Target, an NFACT RNA-binding domain-containing protein from Phycodnaviridae: MKTYISRDGIQIKVGENAKENDSLTLSSYPREWWMHVDGGPGSHVIICHEENTIPKETKRDAALLAIHHSKSSSAKVVRVNLVRVDQVIKDERIKNHGQVYLDGEVMQLVVFPNKERARLDRFLS

Starting binder, an antibody Fv: VH: QVQLQESGPGLVKPSQTLSLTCSFSGFSASNPFIGVGWIRQPSGKGLEWLAHIFFNGREVYNPSLKSRLTISKDTSKNQVSLKITSVTAADTAVYFCARFEIDDFYFDSWGQGTLVTVSS VL: DIQMTQSTSSLSASVGDRVTITCRASQSIGRYLNWYQQKPGKAVKLLIYWASSLHSGVPSRFSGSGSGTDYTLTISSLQQEDFATYFCQQQGGNQWTFGQGTKLEIK

The site takes in the target's helical residues S23, L26 and S27 and the loop that follows, from S28 through Y29, P30 and R31 to E32. Nearby lie target K13 on a strand, D86 in a helix, and C48, E50, V88, I89 and K90 in loops. Numbering is sequential along each chain and follows no antibody scheme.

Every structure and binding outcome here is computed, and none is measured. The starting antibody, which has no reliably predicted position on the target, begins as the current lead.

Step 1. Does heavy-chain D103->Y / light-chain N94->S hurt the antibody's binding?

Prediction: No, it helps, and the pair becomes the current lead. The antibody now takes up a defined pose, with heavy-chain Y103 in CDR-H3 lying against target L26. Light-chain S94 in CDR-L3 rests on target Y29 and hydrogen-bonds to target E50 through both backbone and side chain. An aromatic ring plausibly suits leucine better than a charged aspartate does, but the two edits cannot be credited separately.

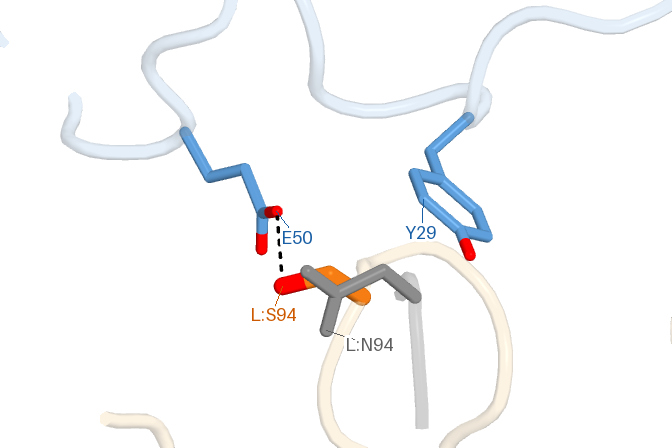
Light-chain N94->S beside target Y29 and E50, with the old side chain gray, the new one orange and target residues blue. Here and below, any dashes link polar atoms that lie close in one sampled model; a bond that most other predictions lack is treated as absent in the text.

Step 2. How would you describe the impact of heavy-chain R58->I / light-chain I29->Y on binding?

Prediction: Strongly negative, most likely, so the current lead stays. The variant has no dependable pose. In the lead, heavy-chain R58 in CDR-H2 lies against target Y29 and forms a salt bridge with target E32, despite the like charge of target K13 nearby. Isoleucine cannot make that bridge. Light-chain I29 in CDR-L1 has no steady target contact, although a bulky tyrosine could disturb its loop. Either edit may be responsible.

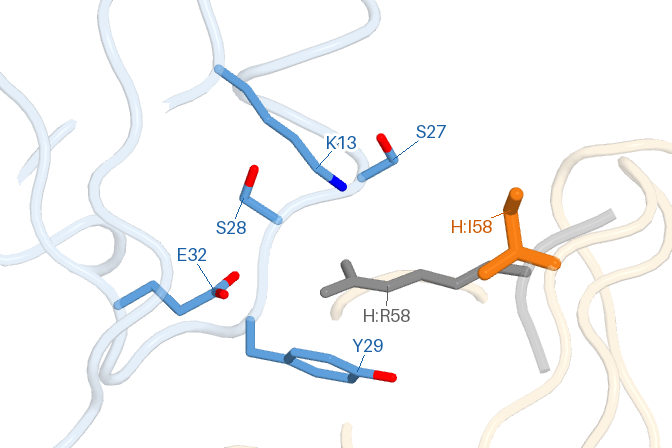
Heavy-chain R58->I, overlaid on the earlier design's pose, with target K13, Y29 and E32.

Step 3. Does the heavy-chain N56->I / heavy-chain I102->S variant outperform the current lead at binding?

Prediction: Yes, it outperforms, and both edits are carried forward. Heavy-chain N56 in CDR-H2 only grazes target S27, whereas isoleucine settles against target S23 and L26. In CDR-H3, serine gives up the packing of heavy-chain I102 against target S27, but stays on target L26 and hydrogen-bonds to its backbone. Heavy-chain F33, R58 and Y103 also gain contact with target L26, S27 and K90 respectively, while light-chain I2 leaves target R31. Together the edits seem to improve the fit around the helix.

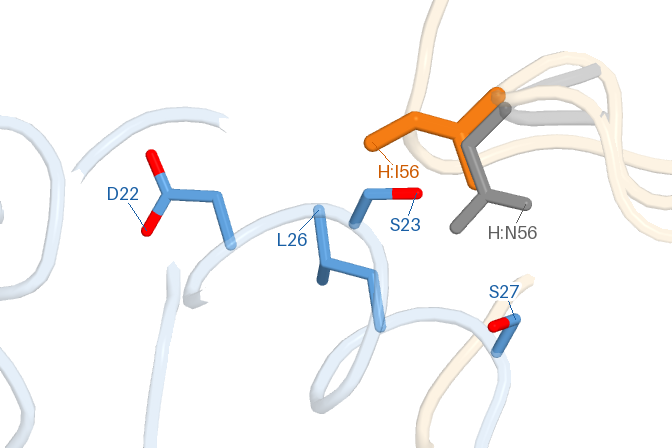
Heavy-chain N56->I, with the old binder overlaid on the new pose, beside target S23, L26 and S27.

Step 4. Is heavy-chain Y103->I / light-chain S94->K an upgrade over the current lead for binding?

Prediction: No, it's a downgrade, and neither edit is kept. Heavy-chain Y103 presses against target L26 and K90, which isoleucine scarcely reaches. Light-chain K94 keeps the contact with target Y29 and the backbone hydrogen bond to target E50, but loses serine's side-chain bond. Although lysine and glutamate carry opposite charges, no salt bridge appears. Both losses may contribute.

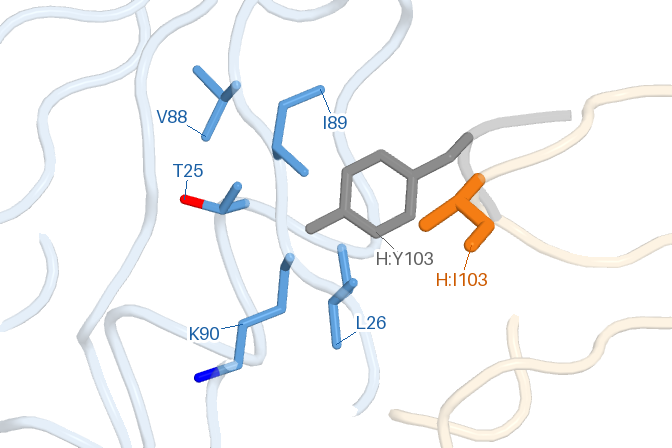
Heavy-chain Y103->I with target L26, V88 and K90.

Step 5. Does light-chain G93->S hurt the antibody's binding?

Prediction: No, binding is essentially unchanged, and the current lead stands. This CDR-L3 glycine only brushes target Y29, R31 and E50, and serine likewise skims Y29 and E50. The pose shifts: heavy-chain F33 gains target D22 and S23, heavy-chain R58 trades packing on target S27 for K13, and heavy-chain I56 leaves target L26. The gains and losses appear to cancel.

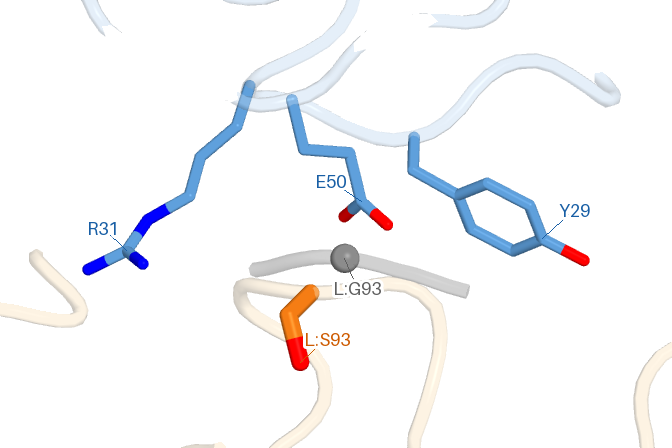
Light-chain G93->S with target Y29, R31 and E50.

Step 6. How would you describe the impact of heavy-chain H52->F / light-chain Y32->L on binding?

Prediction: Very negative, most likely, and the pair is dropped. The antibody can no longer be placed with confidence. In the lead, heavy-chain H52 in CDR-H2 both touches and hydrogen-bonds to target Y29, and light-chain Y32 in CDR-L1 covers target P30 and D86. Phenylalanine lacks histidine's polar nitrogens, and leucine lacks the flat ring that suits proline. Either change could explain the result.

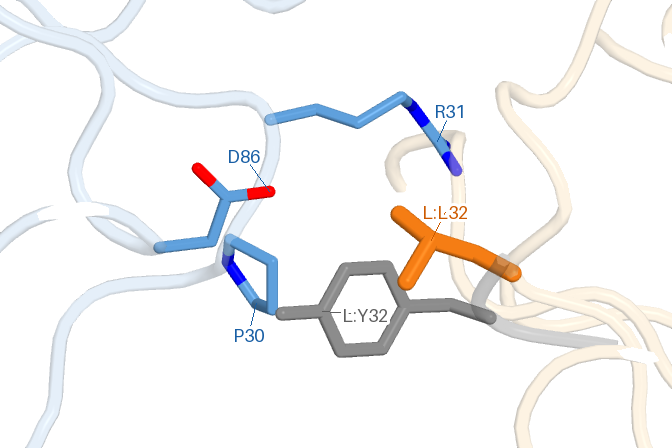
Light-chain Y32->L, overlaid on the earlier design's pose, with target P30 and D86.

Step 7. Does the heavy-chain Y103->W variant outperform the current lead at binding?

Prediction: No, they perform alike, so tyrosine stays. Tryptophan keeps target L26 and exchanges target K90 for T25, V85 and V88. Elsewhere, heavy-chain V60 gains target Y29 and heavy-chain I56 loses target L26. This position appears to accept either large aromatic ring, with no net benefit from tryptophan's wider reach.

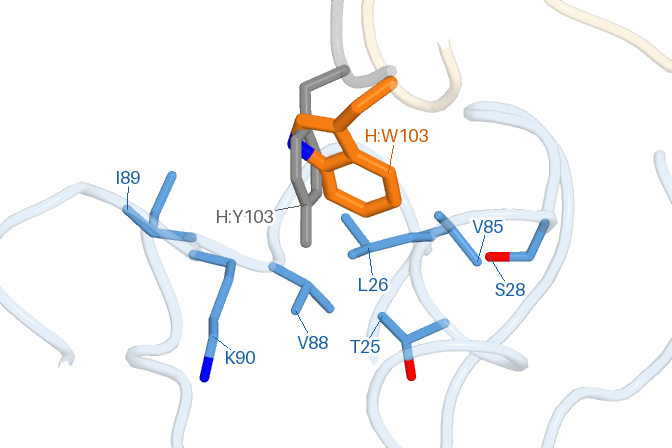
Heavy-chain Y103->W with target T25, L26, V85, V88 and K90.

Step 8. Is light-chain G92->F an upgrade over the current lead for binding?

Prediction: Yes, it's an upgrade, and it becomes the current lead. This CDR-L3 glycine offers only a backbone-to-backbone hydrogen bond with target R31. Phenylalanine preserves that bond and lays a ring against target P30 and R31, probably covering surface that glycine leaves unused.

Other contacts adjust too. Heavy-chain V60 meets target Y29, light-chain I2 returns to target R31, and heavy-chain Y103 gains a backbone hydrogen bond with target L26. Heavy-chain I56 and R58 lose their packing on target L26 and S27 respectively, and heavy-chain S102 loses its bond to target L26.

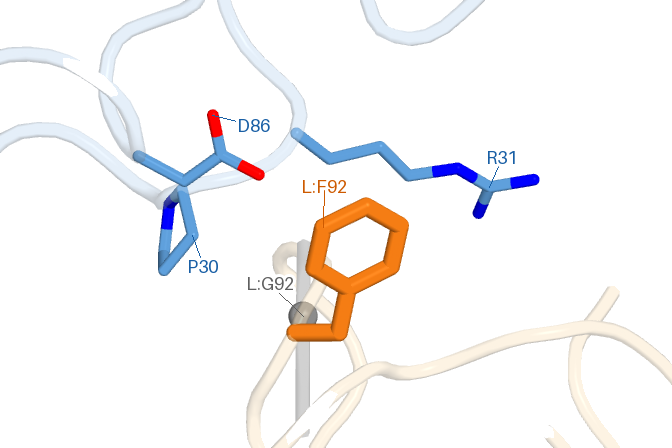
Light-chain G92->F with target P30, R31 and D86.

Step 9. Does light-chain Y32->I / light-chain S94->H hurt the antibody's binding?

Prediction: Yes, it hurts binding badly, and the current lead is retained. No trustworthy pose remains. Isoleucine removes the ring that rests on target P30 and D86, while histidine replaces the small serine that touches target Y29 and bonds to E50. As in step 6, a large predicted loss accompanies an aliphatic residue at light-chain 32, but again a second edit clouds the cause.

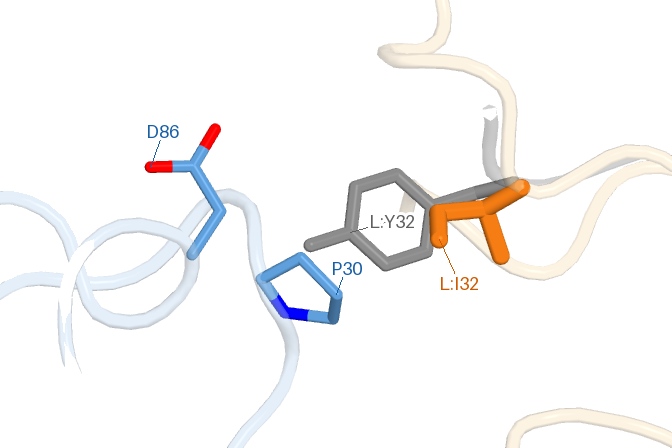
Light-chain Y32->I, overlaid on the earlier design's pose, with target P30 and D86.

Step 10. How would you describe the impact of heavy-chain Y103->I alone on binding?

Prediction: Negative, most likely, so the edit is set aside. Isoleucine still lies against target L26, but the backbone hydrogen bond with that residue disappears. This step isolates one edit from step 4 and suggests that hydrophobicity is not enough. Since tryptophan is tolerated, the size and flat shape of an aromatic ring probably matter.

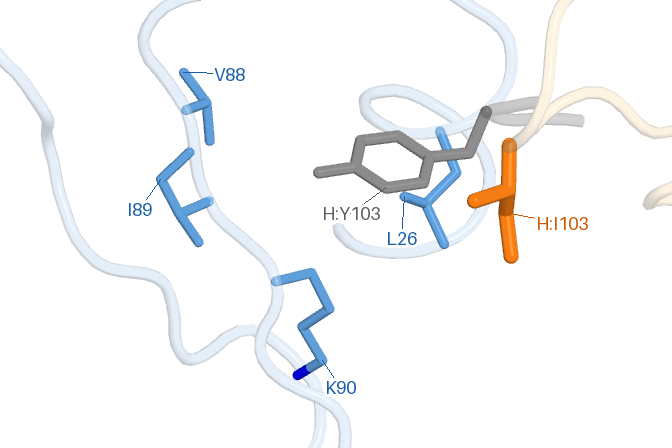
Heavy-chain Y103->I with target L26, V88, I89 and K90.

Step 11. Does the heavy-chain P32->D / light-chain I29->V variant outperform the current lead at binding?

Prediction: Yes, it outperforms and takes over as the current lead. The positions lie in CDR-H1 and CDR-L1, and neither holds a steady target contact before or after. Light-chain F92 does extend its packing to target D86. The effect may be indirect, through loop shape, but the contacts do not clearly explain it.

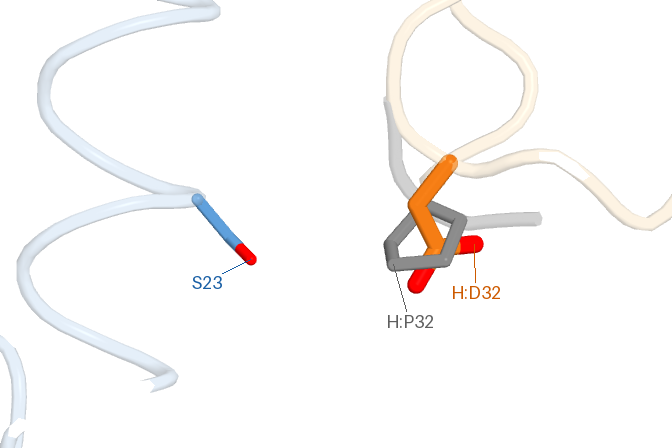
Heavy-chain P32->D with target S23.

Step 12. Is heavy-chain F33->P / heavy-chain F54->N an upgrade over the current lead for binding?

Prediction: No, it's a sideways move, and it is not adopted. In CDR-H1, proline loses the contacts of heavy-chain F33 with target S23 and L26. In CDR-H2, asparagine merely grazes target S27 and Y29, where heavy-chain F54 sits closely. Hydrogen bonds to the backbones of target L26 and S27 also go. Meanwhile heavy-chain F55, I56 and R58 gain packing against target S23, M1 and K13 respectively, which may compensate.

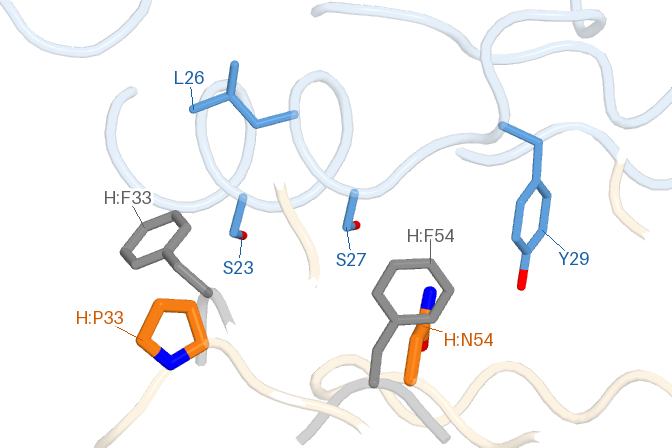
Heavy-chain F33->P / heavy-chain F54->N with target S23, L26, S27 and Y29.

Step 13. Does heavy-chain R58->G / light-chain S94->N hurt the antibody's binding?

Prediction: Yes, it hurts severely, and both edits are discarded. The variant finds no convincing pose. Glycine removes the side chain that bridges to target E32, rests on Y29 and hydrogen-bonds to the backbone of S27. Asparagine restores the starting residue at light-chain 94 and may disrupt the bonds to target E50. The result echoes step 2, though again arginine's part is not isolated.

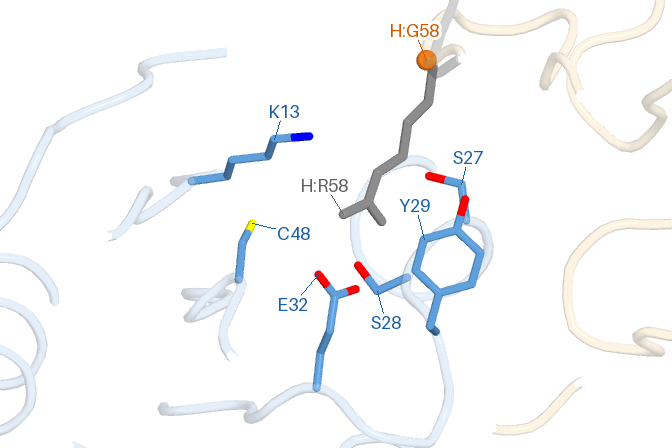
Heavy-chain R58->G, overlaid on the earlier design's pose, with target K13, S27, Y29 and E32.

Step 14. How would you describe the impact of heavy-chain S102->T / heavy-chain Y103->I on binding?

Prediction: Strongly negative, most likely, and the current lead holds. Threonine, like serine in the lead, only skims target L26 and S27. Isoleucine still touches target L26, but loses tyrosine's backbone bond there, its packing against target K90 and its hydrogen bond to the K90 backbone. The predicted drop is larger than in step 10, which could reflect the threonine or the changed lead.

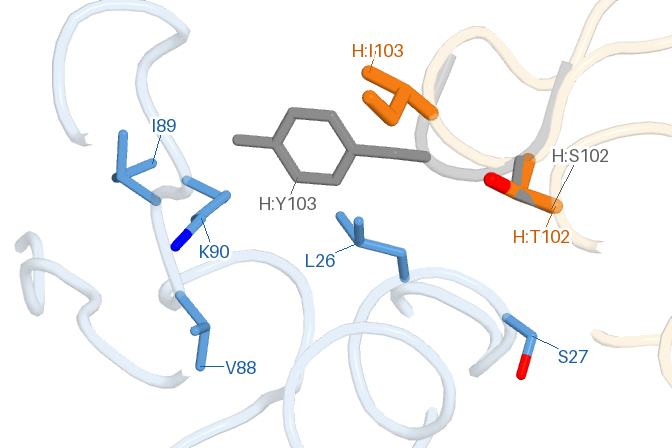
Heavy-chain S102->T / heavy-chain Y103->I with target L26, S27 and K90.

The best design overall comes from step 11 and is predicted to bind far better than the start, with a confidently modelled interface. It carries heavy-chain P32->D / N56->I / I102->S / D103->Y and light-chain I29->V / G92->F / N94->S.

Its sequence: VH: QVQLQESGPGLVKPSQTLSLTCSFSGFSASNDFIGVGWIRQPSGKGLEWLAHIFFIGREVYNPSLKSRLTISKDTSKNQVSLKITSVTAADTAVYFCARFESYDFYFDSWGQGTLVTVSS VL: DIQMTQSTSSLSASVGDRVTITCRASQSVGRYLNWYQQKPGKAVKLLIYWASSLHSGVPSRFSGSGSGTDYTLTISSLQQEDFATYFCQQQFGSQWTFGQGTKLEIK

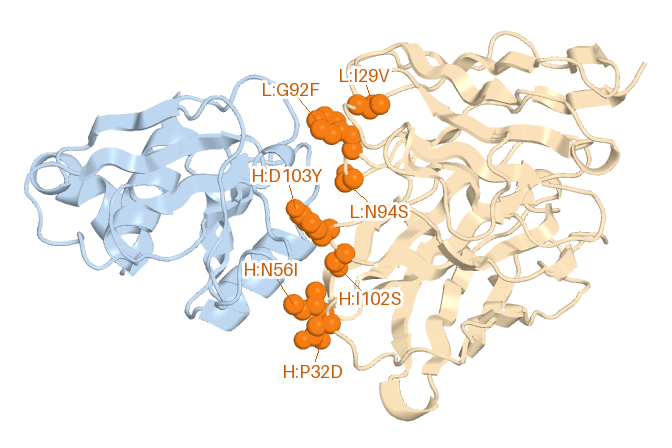
The whole final complex, with the target pale blue, the binder pale orange and side chains that differ from the start as orange spheres.

What does this target want from a binder?

The predictions favor aromatic rings at heavy-chain 103, where tyrosine or tryptophan covers target L26, and at light-chain 92, where phenylalanine covers target P30 and R31. Light-chain Y32, against target P30 and D86, probably belongs with them.

Around target Y29, they favor side chains that both pack and make polar bonds: heavy-chain H52 bonding to Y29 itself, heavy-chain R58 pairing with target E32, and the small light-chain S94 bonding to target E50. Hydrophobic heavy-chain I56 and small S102 appear to suit the target helix. All of these preferences rest on paired edits, as does the benefit of heavy-chain D32 with light-chain V29.

Light-chain 93 accepts serine, and heavy-chain 33 and 54 accept proline and asparagine together, without predicted gain. The predictions argue most directly against isoleucine at heavy-chain 103. With less certainty about each one's share, they also argue against aliphatic residues at light-chain 32, larger residues at light-chain 94, and removing the polar side chains at heavy-chain 52 and 58.